# Mutating a minibinder against a bacterial HEAT repeat protein

The binder covers a mostly helical surface of a bacterial HEAT repeat domain-containing protein, where hydrophobic and aromatic side chains lie among polar and charged ones. The binder has 66 residues and meets this surface with its first and third helices.

Target sequence: MRQHCSSSASRSLRFWLPCFIATVLLCSCQGPNYKVSDRGPWAGLASEEPVVRTQTIHAIAGTLNRNLAPLLFPLLNDRDKWVRLNARSTILLLAGERKDSAPKYDYLAPPRARRYAVSDHQQWWNRLSSPALLSP

Starting binder: KKKRKRERLYYMISALFILKRLGVDPDALAKAAEAVVDYAKRAAESDDDDDDELEDKIFRLFDSLL

The predicted pose of the binder on its target:
């Protein structure tokens, strides 16, 4: 039973908001981004050579630009374990003091688990980037 | 081609710099750095694939720091 939605909210929404909910989900929650950047200054992330992918990750680390961290999440499912390690290390570096709240990550996990790790880190990062709902 | 060992060494050195910037335990980082030096010395002495076990050990050392 994996529908996940709370049934308590469905009473007020079930008649005319299924379309609205689907639209919001399509606009807001498109699902994880598994596509590696293949254009612009960070196109090396999509290189066939693991060393070039790693060089590009290291360049991103050197910027200390937090906005670049989402480019690294797809690399958590990279076929090369060293690329995965360098990508996760850089994600933690860009997270700064928030790195202690990062999801667990198994660098040697099979591909299915690595895809979950991509999603987990994207959700975690979105929580870090959102202003606190109660913040004045 | 035997440039694979140079690429592996690059990955390890890149990770060491990132871990240093992360502020991990200096003693543990020094241990990982010693293993990377051992890898570099073995790669200089031989071009074969005998270093896979040392590579895996180094990988696990880095994993333990993250």
């Amino acid at each position: 039973m994996r529908q996940h939605c709370s049934s308590s909210a469905s009473r007020s929404l079930r008649f005319w908001l299924p379309c609205f909910i689907a639209t919001v989900l399509l606009c807001s929650c498109q699902g994880p981004n598994y596509k590696v950047s293949d254009r612009g200054p960070w196109a090396g992330l999509a290189s066939e050579e693991p060393v070039v992918r790693t060089q590009t990750i290291h360049a991103i680390a050197g910027t200390l630009n937090r906005n670049l961290a989402p480019l690294l999440f797809p690399l958590l499912n990279d076929r090369d374990k060293w690329v995965r390690l360098n990508a996760r290390s850089t994600i933690l570096l860009l997270a700064g003091e928030r790195k202690d709240s990062a999801p667990k990550y198994d660098y040697l996990a099979p591909p299915r688990a690595r895809r979950y790790a991509v999603s987990d880190h994207q959700q975690w990062w979105n929580r870090l980037s959102s202003p606190a709902l109660l913040s004045p | 081609k035997k440039k694979r060992k140079r690429e592996r060494l690059y990955y390890m050195i890149s990770a060491l710099f990132i871990l240093k910037r992360l502020g991990v335990d200096p003693d543990a980082l020094a241990k990982a750095a010693e293993a990377v030096v051992d890898y570099a010395k073995r790669a200089a002495e031989s071009d074969d694939d005998d270093d896979d076990e040392l590579e895996d050990k180094i990988f696990r050392l880095f994993d333990s720091l993250l």

All structures and outcomes here are computer predictions, not measurements. Each variant is built on the current lead, initially the starting binder, and compared with it. Mutations always refer to the binder.

## R21I

What happens when arginine 21, in helix 1, becomes isoleucine?

Result: Predicted binding is reduced, and the mutation is dropped. Arginine lies against target L64 and L93, while the shorter isoleucine reaches only L93. That lost contact alone does not establish the cause.

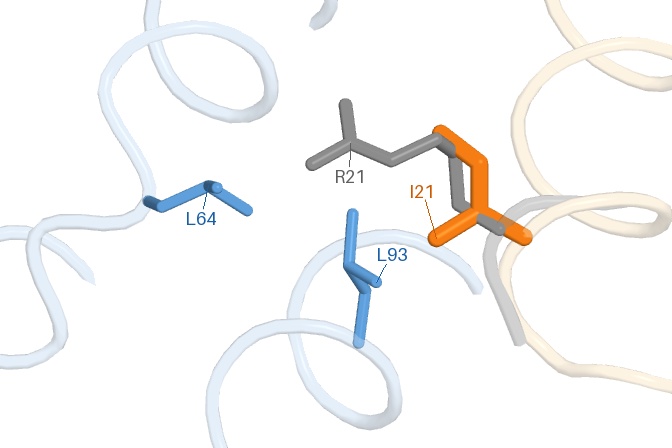
R21I beside target L64 and L93, with the old side chain gray, the new one orange and target residues blue. Each close-up shows one of several predicted models, with close polar atoms joined by dashes; a bond that most other predictions lack is treated as absent in the text.

## F59L

Can leucine stand in for phenylalanine 59 in helix 3?

Result: F59L comes out behind in the prediction and is not kept. The ring touches target K81, W82, L85, Y107 and L108. Leucine loses L85 and L108, suggesting that it underfills this largely hydrophobic patch. Binder S14 also loses its hydrogen bond to target H58.

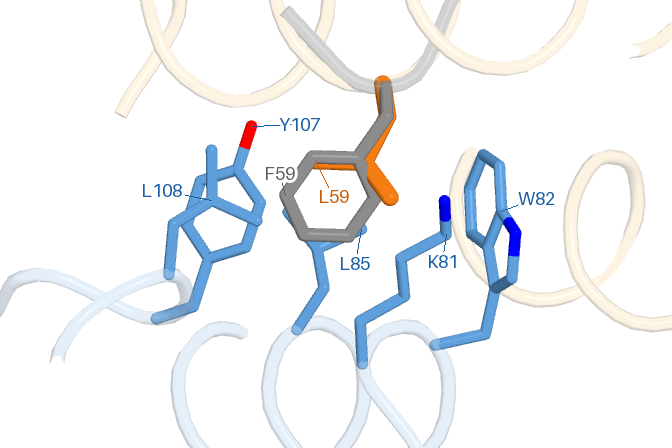
F59L with target K81, W82, L85, Y107 and L108.

## D63W

How does tryptophan fare in place of aspartate 63 in helix 3?

Result: The modelled interface deteriorates, so the lead stands. Aspartate rests on target Y107, and tryptophan adds L85, R88, Y105 and D106. However, binder F59 loses target L108 and binder L66 loses Y107, so the large ring may displace its neighbours.

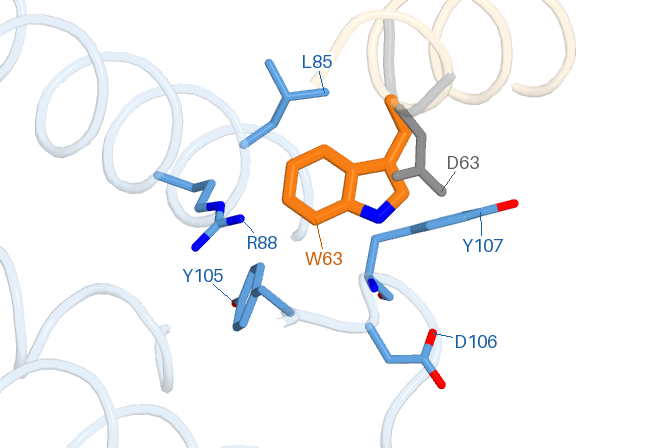
D63W with target L85, R88, Y105, D106 and Y107.

## E7D and A35M

What follows from pairing E7D in helix 1 with A35M in helix 2?

Result: Predicted affinity rises, and the pair becomes the current lead. Like glutamate, aspartate touches target V51 and sits near the like-charged E49. Position 35 has no lasting target contact before or after. Binder K3 gains a salt bridge to target E49, and the backbone of binder Y11 gains a hydrogen bond to target N86. These may help, but neither mutation can be credited alone.

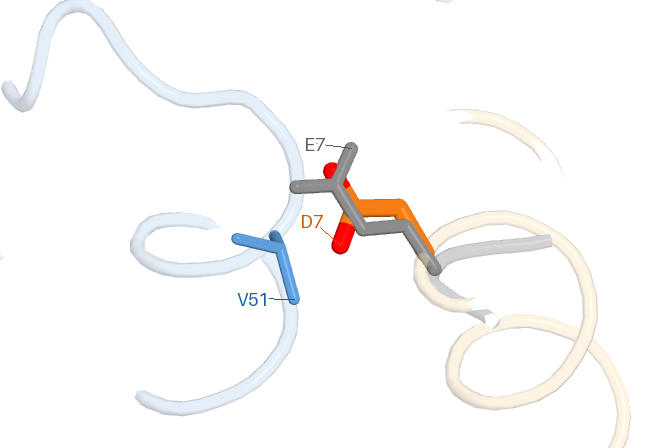
E7D beside target V51.

## R8Q

What does glutamine do in place of arginine 8 in helix 1?

Result: Predicted binding is essentially unchanged, and R8 stays. Glutamine gives up a salt bridge to target D80 and only grazes W82, which arginine lies against. Binder D7 also moves away from target E49, so either the effects offset each other or the bridge matters little.

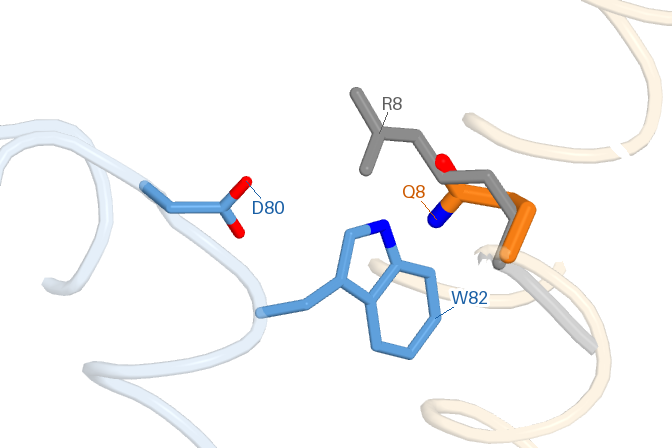
R8Q with target D80 and W82.

## D63V

How does valine compare with aspartate at position 63?

Result: D63V is expected to enhance affinity and joins the current lead. Both residues touch only target Y107. A small nonpolar side chain probably suits that aromatic ring better than a carboxylate, without the bulk of tryptophan.

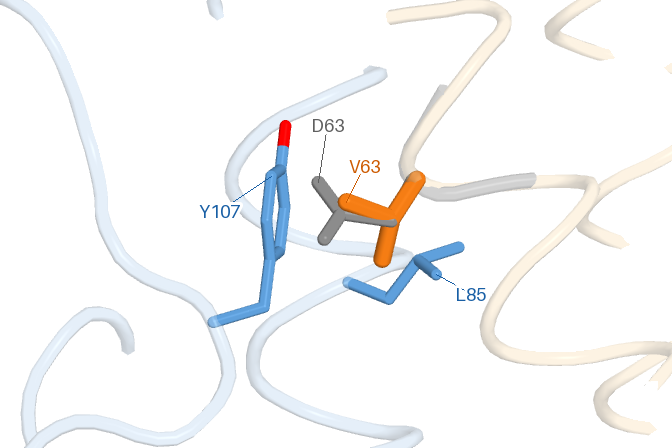
D63V with target L85 and Y107.

## V37A

What if valine 37, in helix 2, is trimmed to alanine?

Result: The prediction holds about level, and V37 stays. Neither side chain makes lasting contact with the target, which fits the lack of effect.

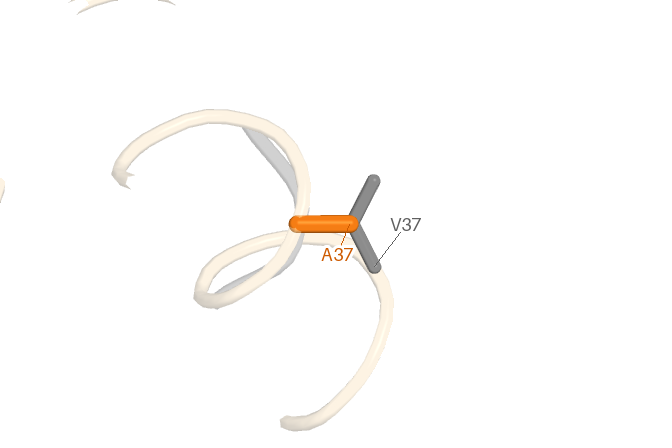
V37A, with no target residue near enough to be drawn.

## I18F

What happens when isoleucine 18, in helix 1, becomes phenylalanine?

Result: Predicted affinity falls sharply, and I18F is discarded. The ring keeps isoleucine's contacts with target S89 and L93 and adds H58, A61, N86 and T90. Yet the hydrogen bonds from binder S14 to target H58 and from the binder A15 backbone to target N86 disappear, and binder F62 leaves target L85. The ring seems too large to let the helices settle.

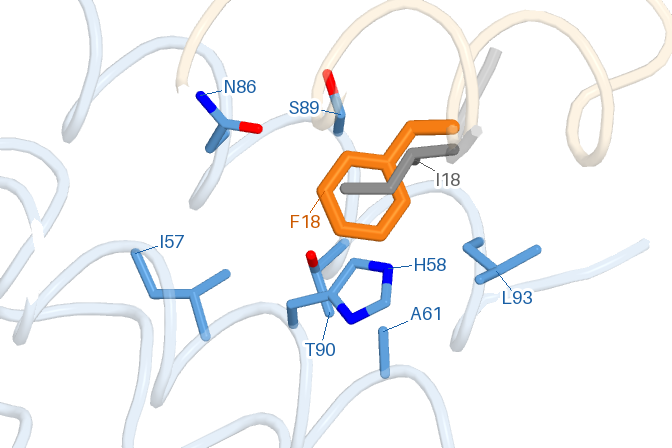
I18F among target I57, H58, A61, N86, S89, T90 and L93.

## D7W

How does the design respond to tryptophan in place of aspartate 7?

Result: D7W is expected to reduce affinity and is set aside. Both side chains touch target V51, so the extra bulk finds no new partner. The contacts do not explain the decline.

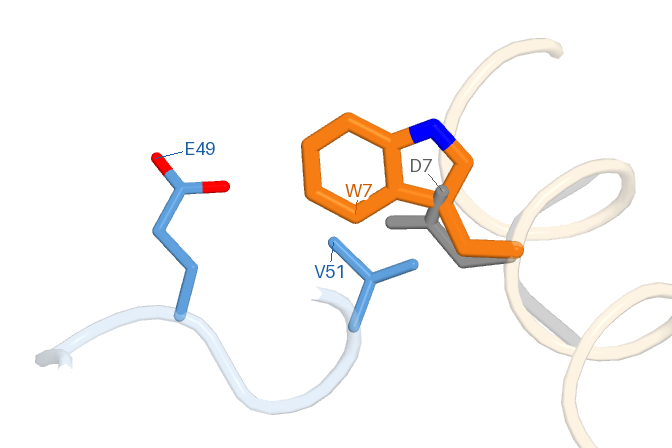
D7W with target E49 and V51.

## F59E

What does glutamate do in place of phenylalanine 59?

Result: F59E comes out far behind in the prediction, and F59 stays. Glutamate forms a salt bridge with target K81 and a backbone hydrogen bond to Y107, but stops packing against L85, Y107 and L108. Binder S14 also loses its hydrogen bonds to target H58 and N86. As with leucine, lost hydrophobic coverage is a likely cause, and the salt bridge does not compensate.

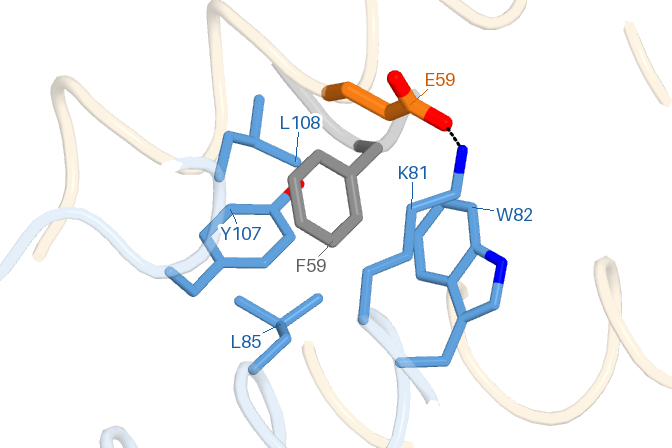
F59E with target K81, W82, L85, Y107 and L108.

## S14V

What comes of exchanging serine 14, in helix 1, for valine?

Result: The modelled interface improves, and S14V enters the current lead. Serine hydrogen-bonds to target H58 and N86, whereas valine nestles against both and T54. Binder I18 also gains contact with target N86. A close fit appears to be worth more here than the hydroxyl's bonds.

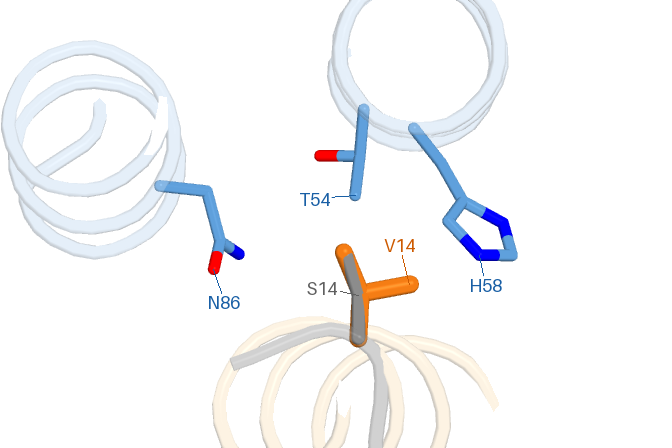
S14V with target T54, H58 and N86.

## F17H and E55L

What is the effect of F17H in helix 1 together with E55L in helix 3?

Result: Predicted affinity barely moves, and neither is adopted. Histidine only brushes target H58, where phenylalanine packs. Leucine loses glutamate's hydrogen bond to target W82 and most of that contact. Both original contacts may be secondary.

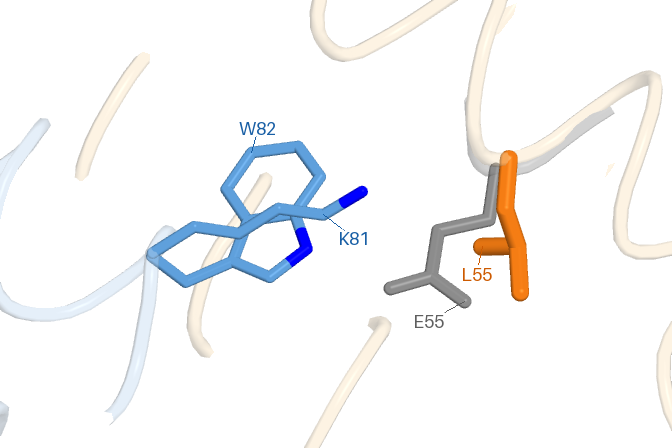
E55L with target K81 and W82.

## L22V and L66I

What if L22 in helix 1 becomes valine and L66 at the chain's end becomes isoleucine?

Result: The pair draws level in the prediction, leaving the lead in place. Valine keeps target L93 and K99 but loses L92. Isoleucine picks up L92 and keeps Y107, while giving up L85 and S89. This edge seems to tolerate some reshuffling of aliphatic side chains.

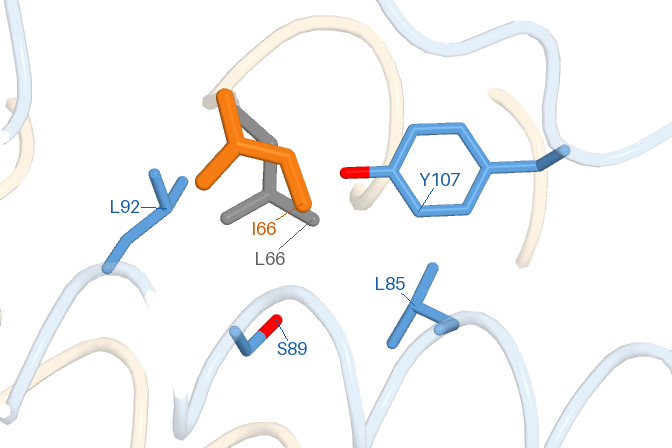
L66I with target L85, S89, L92 and Y107.

## V14L and R21S

How do V14L and R21S, both in helix 1, fare together?

Result: Predicted binding is reduced, and both are dropped. Leucine keeps target T54 and H58 but loses N86, while serine keeps L93 but loses L64. Binder Y11 and I18 also lose their links to target N86. Leucine may be too long for its site, though the two effects cannot be separated.

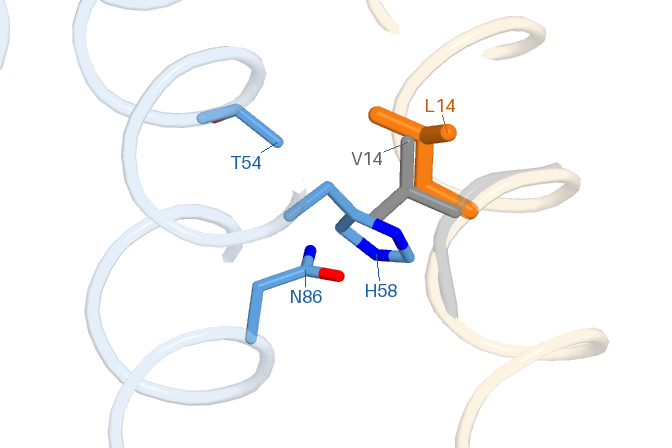
V14L with target T54, H58 and N86.

## R21V

What happens with valine alone at position 21?

Result: Predicted binding is about the same, and R21 stays. Valine keeps target L93 and loses L64, just as isoleucine does in the starting binder. The contacts do not explain their different outcomes, though the lead has changed in between.

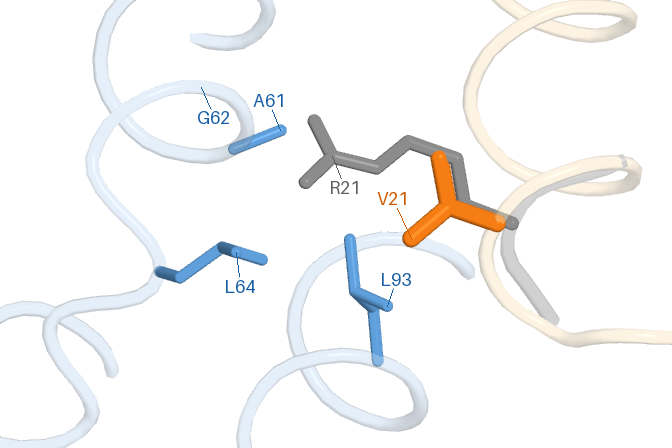
R21V with target A61, G62, L64 and L93.

## R21F

How does an aromatic ring, phenylalanine, do at position 21?

Result: The modelled interface is neither better nor worse, and R21F is not kept. The ring also touches target L93 without L64, suggesting that this lead needs neither arginine's charge nor its L64 contact.

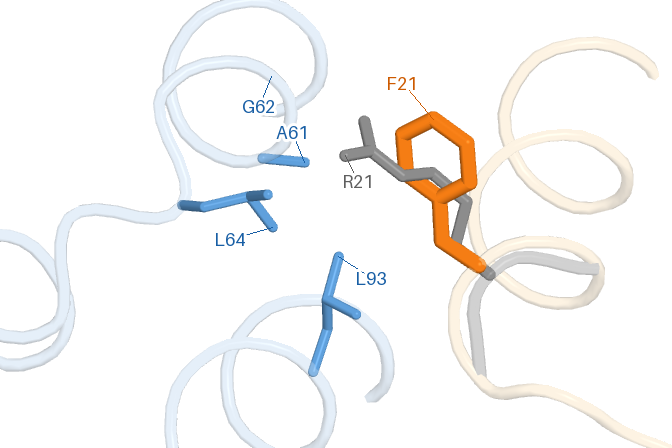
R21F with target A61, G62, L64 and L93.

## R21K and A40G

What about lysine at position 21, paired with A40G in helix 2?

Result: Predicted affinity holds steady, as does the lead. Lysine preserves the positive charge and the contact with target L93, but not L64. Position 40 has no lasting target contact either way, and binder I18 gains one with target T90 to no evident benefit.

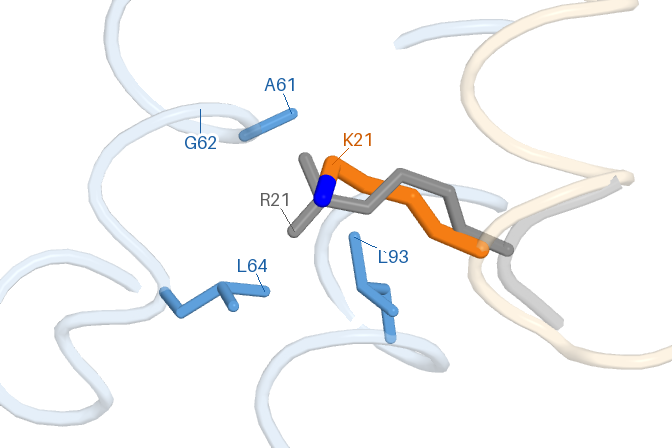
R21K with target A61, G62, L64 and L93.

## D7L and I58V

What follows from combining D7L in helix 1 with I58V in helix 3?

Result: Predicted binding is effectively unchanged, and neither is carried forward. Leucine lies against target V51, which aspartate only grazes in this lead. Binder position 58 skims target W82 before and after. Extra contact with V51 appears to offer little.

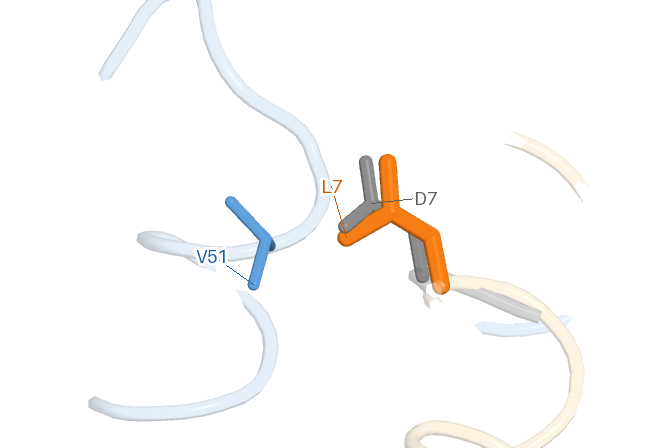
D7L beside target V51.

## Y11L and L22W

How does helix 1 respond to Y11L together with L22W?

Result: Predicted affinity falls, and the pair is dropped. Leucine keeps target P50, T54, W82 and N86 but loses tyrosine's packing against V51 and its hydrogen bond to the V51 backbone. Tryptophan keeps target L92 and L93, loses K99 and hydrogen-bonds to the S89 backbone, while binder I18 leaves target L93. Either mutation could be responsible.

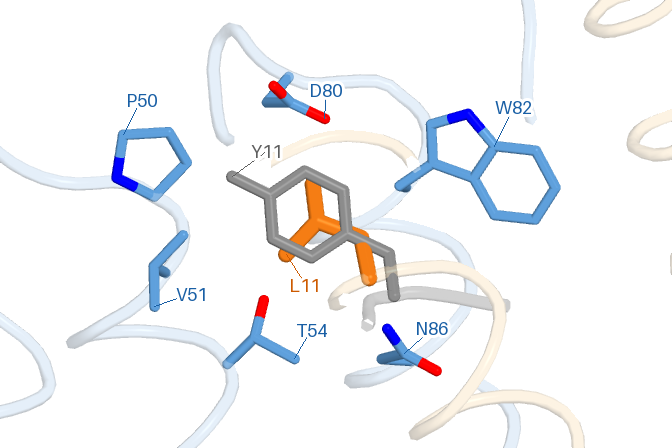
Y11L with target P50, V51, T54, D80, W82 and N86.

## The final design

The best design overall carries E7D, S14V, A35M and D63V. It comes out far ahead of the starting binder in the prediction, with a confidently modelled interface.

Final binder: KKKRKRDRLYYMIVALFILKRLGVDPDALAKAAEMVVDYAKRAAESDDDDDDELEDKIFRLFVSLL

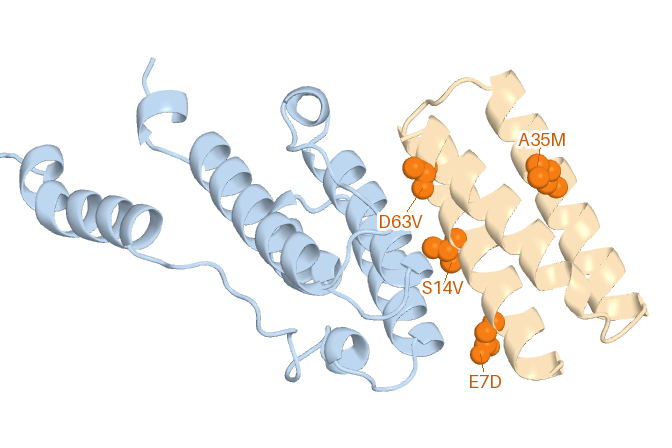
The final complex, with the target pale blue, the binder pale orange and side chains that differ from the start as orange spheres.

## What does this target want from a binder?

The predictions favor nonpolar side chains sized to their sites. In helix 1, that means valine at 14 against target T54, H58 and N86, and isoleucine at 18 against target A61, N86, S89 and L93. Binder Y10 and Y11 cover the area around target V51 and T54, and binder L22 covers target L92 and L93, though none is tested alone.

In helix 3, the predictions favor phenylalanine at 59, spanning target K81, W82, L85, Y107 and L108, and a small hydrophobic residue such as valine at 63 against target Y107. Binder F62 and L66 extend this packing over target L85. Binder positions 8 and 37 look more forgiving, as does 21 in the later lead.

The predictions disfavor tryptophan at 7 or 63, phenylalanine at 18, and a smaller or charged replacement at 59. Added contacts seem to help only when the surrounding packing survives.